# Swaps in a minibinder against a DUF4279 domain-containing protein

The binder covered a stretch of β-strands and the neighbouring loops on a DUF4279 domain-containing protein from Gammaproteobacteria, a surface mixing tyrosines and leucines with charged side chains. All structures and binding effects here were computed, and none was measured.

Target sequence: MQNYTFKILIRIWHPTIDPKIISDSLNIEPNRTCTSGEQRSTPKGTLLDGVYSETYWYTDPYNRGECASTDYLVEDLIEETVSLLEPHISFMHKLIDDGGRIHLQVSTYGDRNYAIELSPSMLQRLSSLKISYLQDVY

Starting binder, a helical 79-residue chain: MSEVLKELKASGGSPEAYVKILKRYYDNLKKDELKEAVVEIFGDAKLAEDFLESIPYDFDPEEFAEELEAYVAELAEEK

Predicted structure:
């Protein structure tokens, strides 16, 4: 098996929610948010045309950044992230019921000769949380 | 290799040239071609991912190109 680098994010979209409600409800600080209806801008404040059409919220929940496959099993970190969210299942369902979307995103970098396993139990837990798994390959 | 990637590689590498090329192709890019183009523009898959994670992915194509242009300009100013 080849060595690779990966990163895990939780990404949330919602048509109208104030992203502070997401942060408070999950007790997780986001890396960045965009609020539905606010003027679009870059992180440095450069104005862009138009307003955000929906609220966006994302986090690297343990602020690990890029992880080496030699230091971490990606499956263990996926387990950790799902366990972090499970206490908040009712709020997660509310986000979806309101028309939102929730991704657990795993980005991988480098040599593409590797494998990631999601057990039947993990797939069931993701489904119960209404989370989509997204694999992003670089 | 996609046509947009071929043109980006041939451009000599300035951020301004990259943005002009991307804007010409943007309405016809597939998702994987867009990711390849962003990786080429940034020269680094991690920087490309940092950009892509920082914005709502489902923007109108023109709004995405505008945000990419602004982001690249800000990075050039920071050196």

Binder helices 3 and 4 lay against the strands, including the target's last residue, Y138, while helix 5 followed the target loop from R40 to D49. A script chose the swaps, making each mutant from the running best. Residues are the binder's unless marked as the target's.

## K35Q/L52Y

What K35Q/L52Y did, basically, was sharply reduce predicted binding, and it was dropped. K35, in helix 3, had formed a salt bridge with target D136, hydrogen-bonded to the target V137 backbone and rested against target Y138. L52, in helix 4, had only grazed the target. The mutant could not be placed reliably, so lost charge and added bulk both remained suspects.

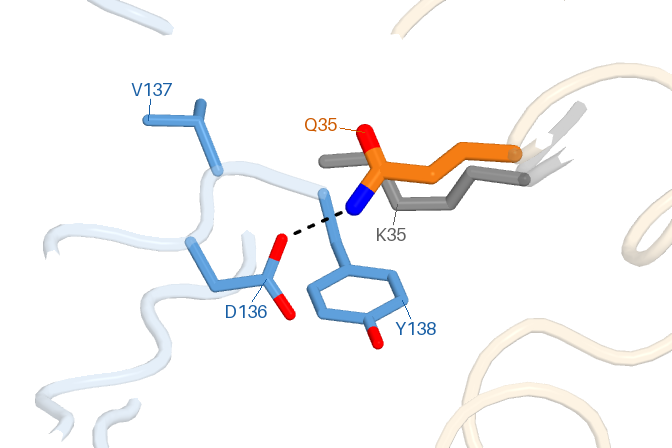
K35Q near target D136, V137 and Y138, with the old side chain gray, the new one orange and target residues blue. Throughout, dashed lines are the polar contacts of just the one model drawn; a bond that most other predictions lack is treated as absent in the text.

## A45K/E53L

In terms of predicted binding, A45K/E53L made the binder superior, and it became the running best. In helix 4, K45 kept alanine's contact with target Y138 and added a hydrogen bond to its backbone. L53 gave up glutamate's salt bridge to target K7 and hydrogen bond to target Y58, but nestled against target L9, R11 and Y58. That largely greasy patch plausibly suited leucine, though either swap could have supplied the gain.

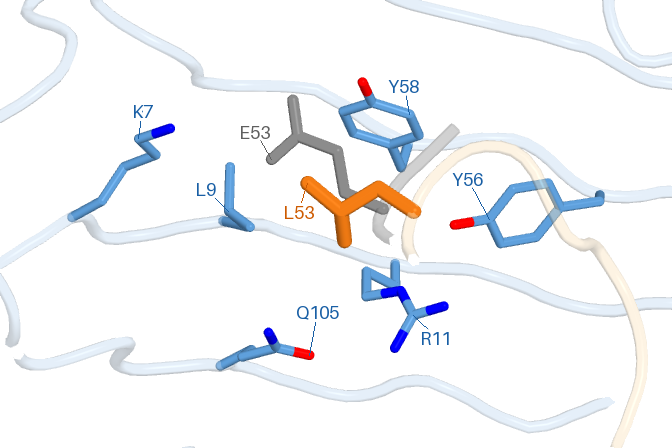
E53L among target K7, L9, R11, Y56 and Y58.

## D58S/E67K

If I had to sum up the prediction for D58S/E67K, it'd be much worse, so it was discarded. No trustworthy complex emerged. D58, in a loop, had merely brushed target R101, whereas E67, in helix 5, had paired with target R40. Putting lysine beside that arginine seemed the likelier problem.

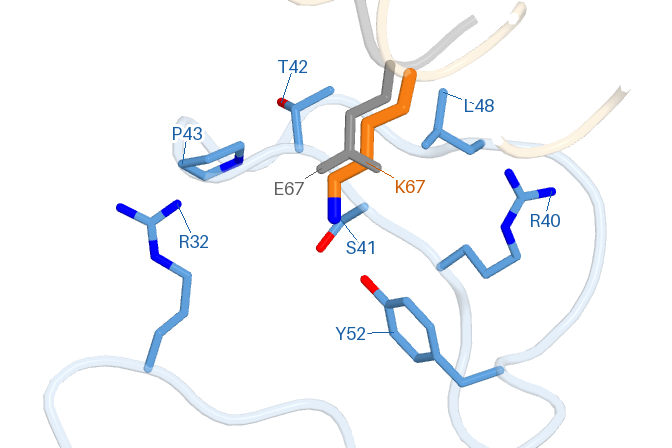
E67K near target R32, R40 and L48.

## K35Q/K45L

The model said K35Q/K45L weakened the interface, and the running best stayed. Q35 still hydrogen-bonded to target D136 but lost the salt bridge and the contacts with target V137 and Y138. L45 touched target Y138 without bonding to its backbone. I suspect this acidic end of the target chain preferred the lysines.

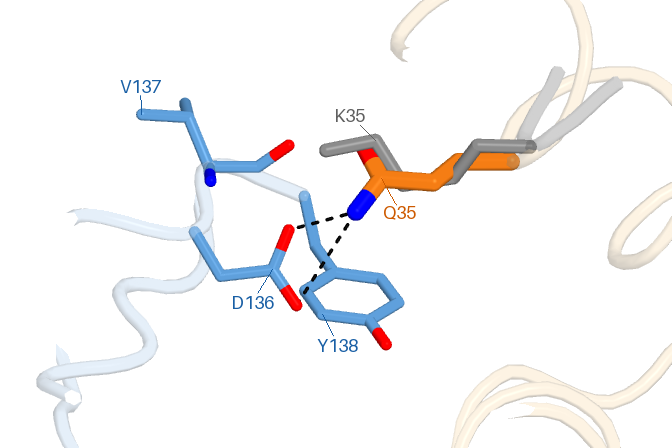
K35Q beside target D136, V137 and Y138.

## L52A/E74K

Built from the running best, L52A/E74K was predicted to be by far the weaker binder and was rejected. Its position on the target was uncertain. E74, in helix 5, had hydrogen-bonded to target T42 and T46 beside target K44. Lysine cannot accept such bonds and might repel that neighbour, although trimming L52 could also have disturbed the binder's own packing.

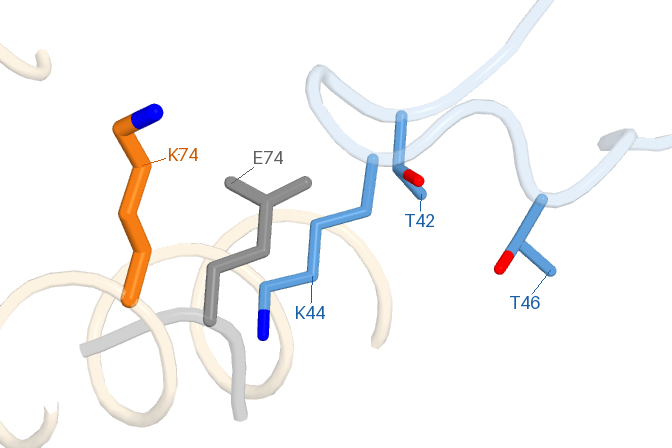
E74K near target T42, K44 and T46.

## K35L/L52D/E66R/E74A

K35L/L52D/E66R/E74A basically left predicted binding as it was and was not adopted. L35 retained only the contact with target Y138, to which D52 now hydrogen-bonded. In helix 5, E66 had engaged target R40, L48 and D49, but R66 found no lasting partner, and A74 simply touched target T46. The binder sat differently, so the tie said little about these swaps in the original arrangement.

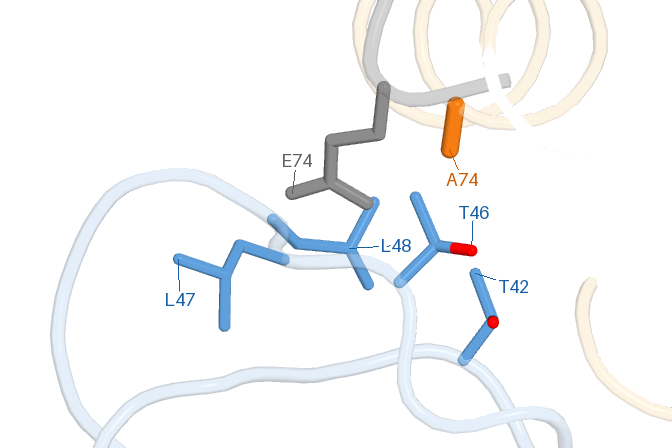
E74A near target T42, T46 and L48, with the old binder laid onto the new pose.

## A17E/K46R/E49S/Y71E

For binding, A17E/K46R/E49S/Y71E presumably improved on the running best, and all four swaps were carried forward. In helix 4, R46 kept the salt bridge to target E66, and its broader head reached target T5 and Y109. S49 still hydrogen-bonded to target Y109 while removing a negative charge near target D136. It lost its bonds to target K7 and S107, but D50 picked up the lysine.

E71, in helix 5, touched target T42 where tyrosine had met target P43, and E17, in helix 2, stayed off the interface. D58 also gained a salt bridge to target R101. No single swap could be credited.

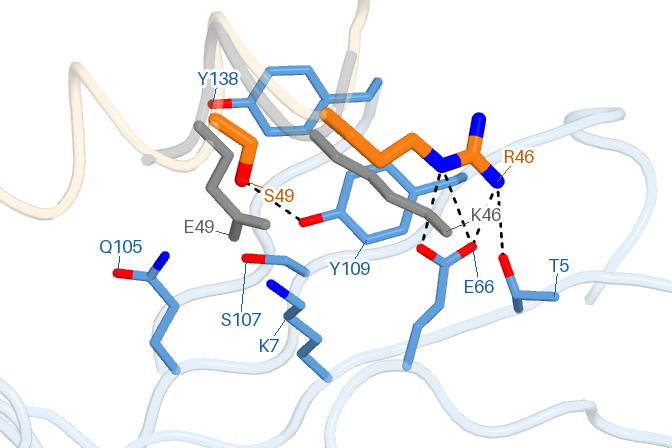
E49S and K46R near target T5, K7, E66, Y109 and Y138.

## S49P/L53N/E66D/E67D

My summary of the prediction for S49P/L53N/E66D/E67D would be far worse, and it went no further. The model found no convincing placement. Proline removed the hydroxyl that bonded to target Y109 and probably strained helix 4, while asparagine put a short polar group by target L9. The aspartates kept their charge but may have fallen short of target R40.

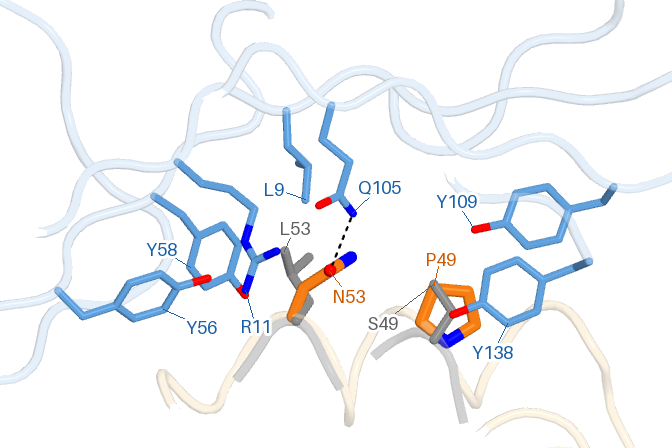
L53N and S49P near target L9, R11, Y58, Y109 and Y138.

## L53E/S54N

According to the model, L53E/S54N left the interface about as strong, and the running best stood. Back as glutamate, residue 53 regained target K7 but lost its packing with target R11 and Y58. Next door, N54 kept serine's contacts and hydrogen-bonded to target Y58, perhaps compensating. Leucine was apparently not the only workable choice at 53.

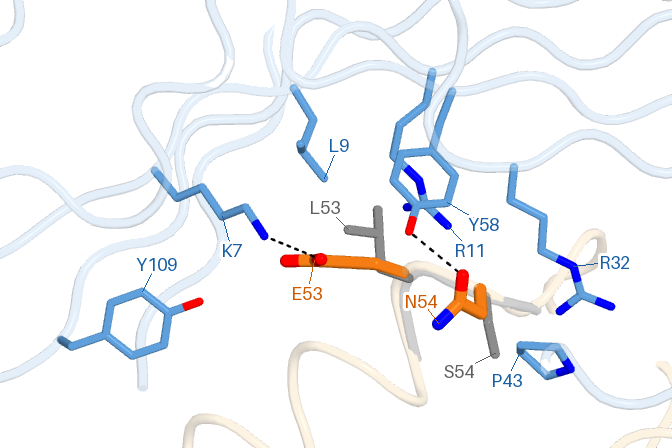
L53E and S54N near target K7, L9, R11, R32 and Y58.

## K35L/D58Y

The K35L/D58Y mutant came out as the weaker binder in the prediction and was set aside. L35 leaned on target Y138 but could not bond to target D136 or V137, and V39 lost touch with that tyrosine. Y58 gave up aspartate's salt bridge to target R101 and gained nothing. Either lost charge pair could have mattered.

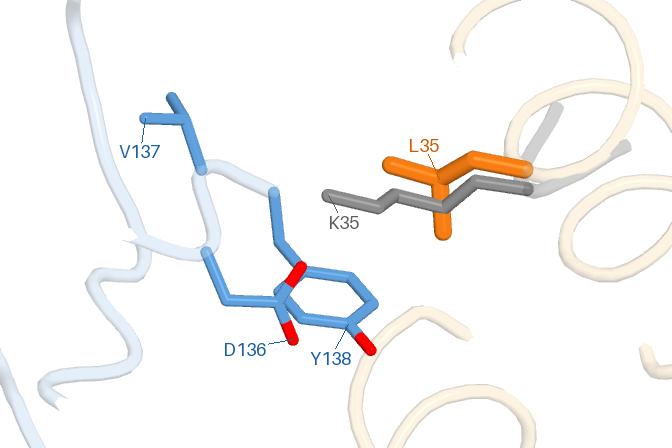
K35L beside target D136, V137 and Y138.

## Y57T/E74L

What Y57T/E74L did was reduce predicted binding, so it was not kept. Loop residue 57 was marginal both before and after. L74 still lay against target K44 but could not hydrogen-bond to target T42 and T46, and E71 slipped off the former. Loss of those polar contacts seemed the more likely cause.

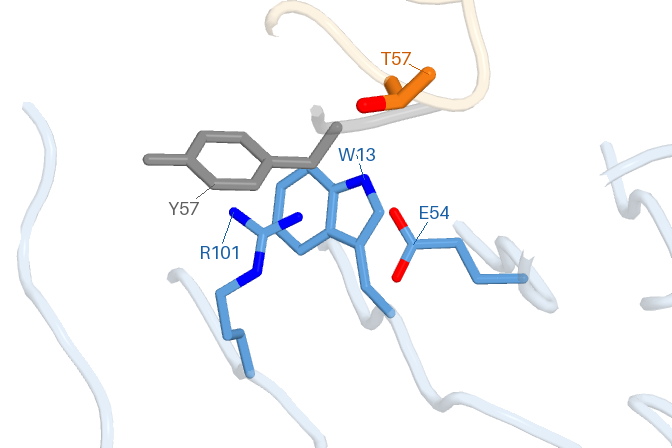
Y57T near target W13, E54 and R101.

## K45R/R46Y/A48E/I55V

K45R/R46Y/A48E/I55V presumably made the binder greatly inferior to the running best, and it was abandoned. No dependable complex was obtained. Tyrosine at 46 could not replace the salt bridge to target E66, and E48 brought an acid near the target's C-terminus. K45R kept its charge beside target Y138, and I55V trimmed a peripheral loop residue. The blame could not be apportioned.

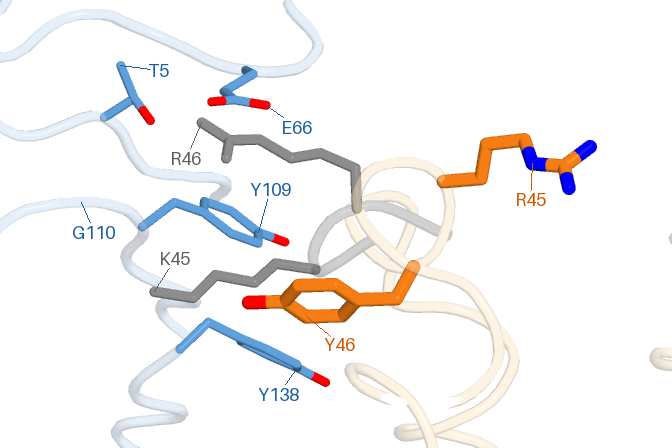
R46Y and K45R near target T5, E66, Y109 and Y138, with the mutant laid onto the earlier design's pose.

## A48R/E66Q/E74I/E78L

In short, the forecast for A48R/E66Q/E74I/E78L was much worse, and it was dropped. The mutant had no well-defined position. Helix 5 had lost the acids that met target R40, the target threonines T42 and T46, and target K44, which probably left it poorly matched to this basic loop. R48 also added bulk near target Y138.

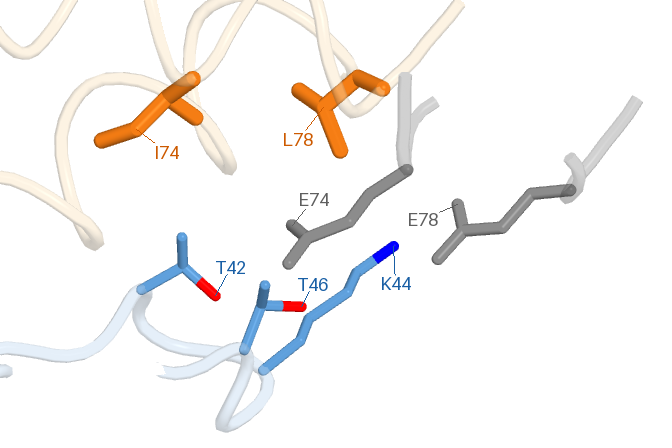
E74I and E78L near target T42, K44 and T46, with the mutant laid onto the earlier design's pose.

## E63Q/V72L

The model said E63Q/V72L strengthened the interface, making it the running best. Both swaps lay in helix 5. Q63 kept glutamate's packing and backbone hydrogen bond with target R40, and residue 72 had no persistent target contact either way. The contacts did not explain the gain.

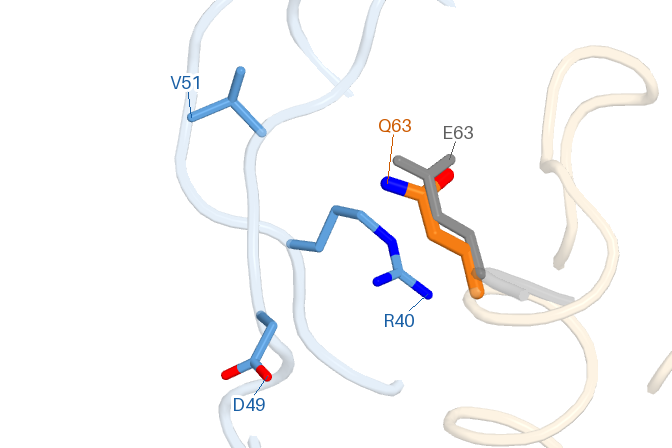
E63Q near target R40, D49 and V51.

## K45E/E66Y

Made from the new running best, K45E/E66Y was the weaker binder by prediction and was rejected. E45 still touched target Y138, but placed an acid by the chain's acidic end. Y66 lay against target L48 and D49, yet lost the salt bridge to target R40 and the hydrogen bond to the target D49 backbone. Q63 and E67 also lost polar contacts, suggesting that helix 5 had loosened.

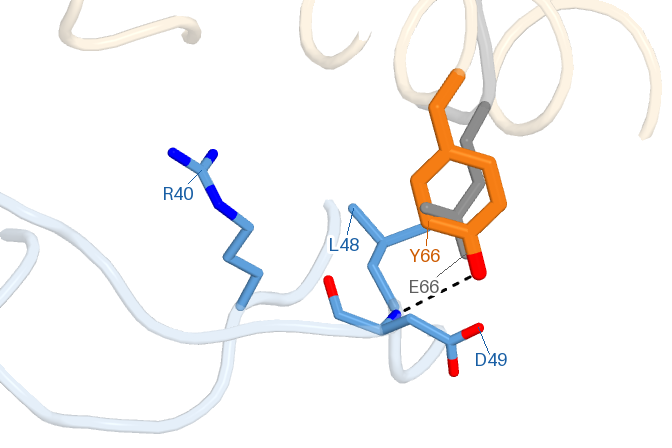
E66Y beside target R40, L48 and D49.

## F59E/P61A

Basically, F59E/P61A boosted predicted binding, and both swaps were kept. Loop residue F59 had only skimmed target R40, whereas E59 formed a salt bridge with it, joining E66 and E67. Residue 61, early in helix 5, remained clear of the target. The new charge pair was the obvious explanation, though an effect of removing proline could not be excluded.

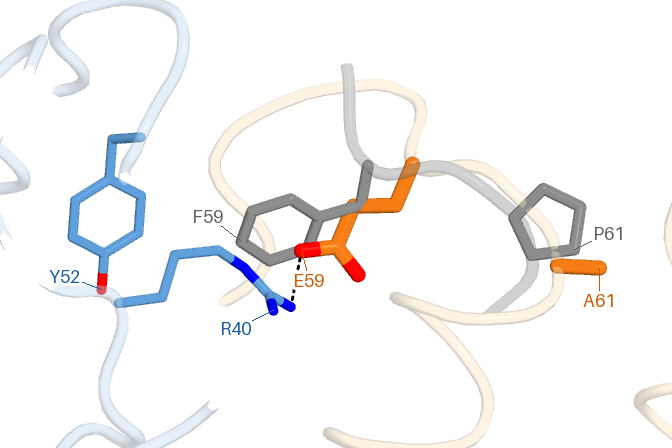
F59E and P61A with target R40 and Y52.

## E67T/K79Q

For binding, E67T/K79Q presumably left the binder on par with the running best, which was retained. T67 traded the salt bridge to target R40 for a hydrogen bond and still touched target L48. Terminal residue 79 stayed out of contact. With E59 and E66 nearby, a neutral partner for the arginine may have sufficed.

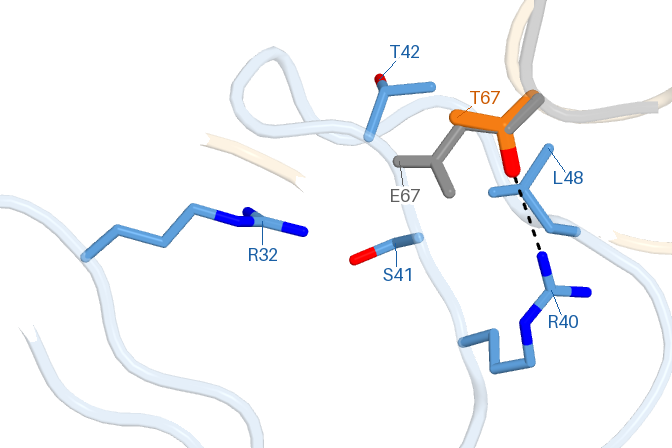
E67T near target R32, R40 and L48.

## D58N/E67T

In a word, the prediction for D58N/E67T was neutral, and it was not taken up. T67 behaved as before. D58 had by then lost its hold on the target, while N58 hydrogen-bonded to target S53 and touched target E54. Y57 also bonded to target R11, but the extra contacts brought no clear net benefit.

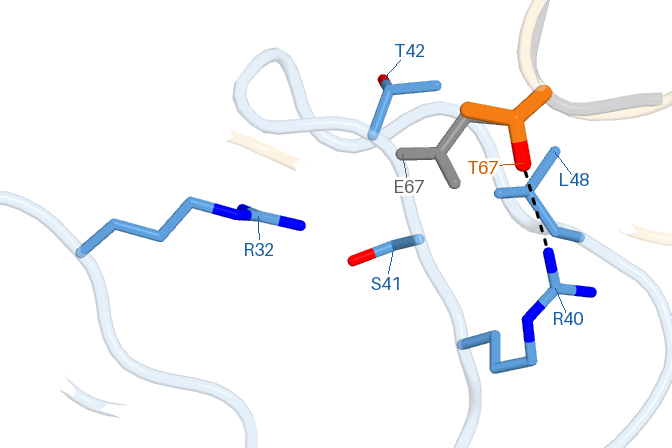
E67T beside target R40, T42 and L48.

## S49Q/E66Y

The model had S49Q/E66Y weakening the interface, so the running best stayed. Q49 kept serine's contacts and reached target S107, but R46 lost target T5 and D50 lost target K7, perhaps through crowding. Y66 touched only target D49. It again gave up target R40, and Q63 again lost its backbone bond there, implicating the tyrosine without isolating it.

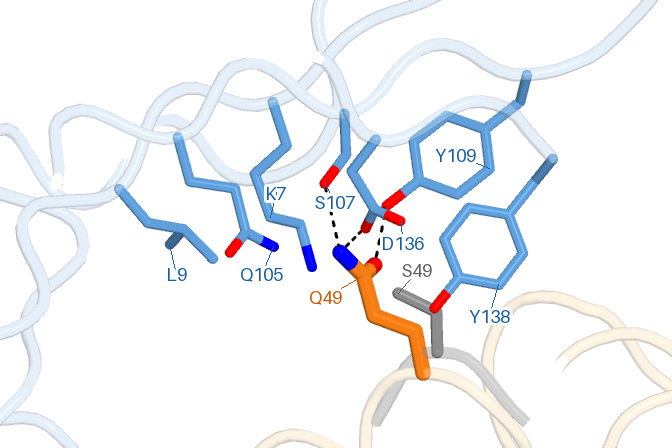
S49Q among target K7, S107, Y109 and Y138.

## The final design and what the target wants

The best design overall came from the F59E/P61A mutant and carried A17E/A45K/K46R/E49S/L53L's original swap from glutamate (E53L), together with F59E/P61A/E63Q/Y71E/V72L. It was predicted to bind far better than the start, with a confidently modelled interface.

Final binder: MSEVLKELKASGGSPEEYVKILKRYYDNLKKDELKEAVVEIFGDKRLASDFLLSIPYDEDAEQFAEELEAELAELAEEK

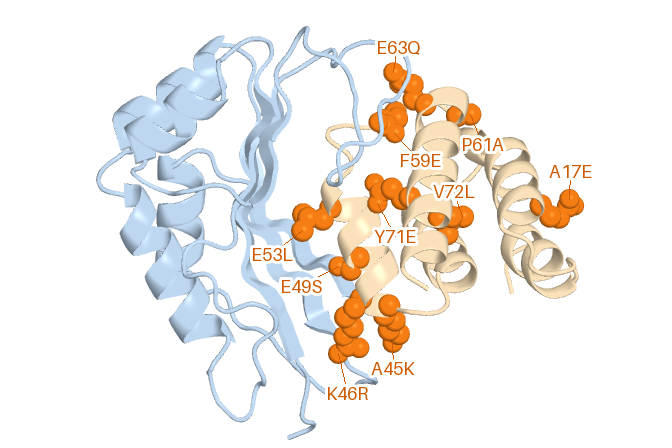
The final complex, with the target pale blue, the binder pale orange and side chains that differ from the start as orange spheres.

On the strand side, the predictions favored lysines at 35 and 45 around target D136 and Y138, arginine at 46 facing target E66, and a small hydrogen-bonding residue at 49 against target Y109. Leucine at 53 suited the patch around target L9 and Y58, although glutamate did about as well alongside N54.

On the loop side, they favored glutamates at 59 and 66 for target R40, with glutamate or threonine at 67. Glutamates at 74 and 78 matched target T42, T46 and K44.

The predictions argued against proline in helix 4, lysine facing the basic loop, tyrosine at 66, and hydrophobic replacements for the charged anchors. Only a mutant that sat differently lost K35, E66 or E74 without a predicted penalty. Since swaps always came in groups, each of these preferences remained an inference.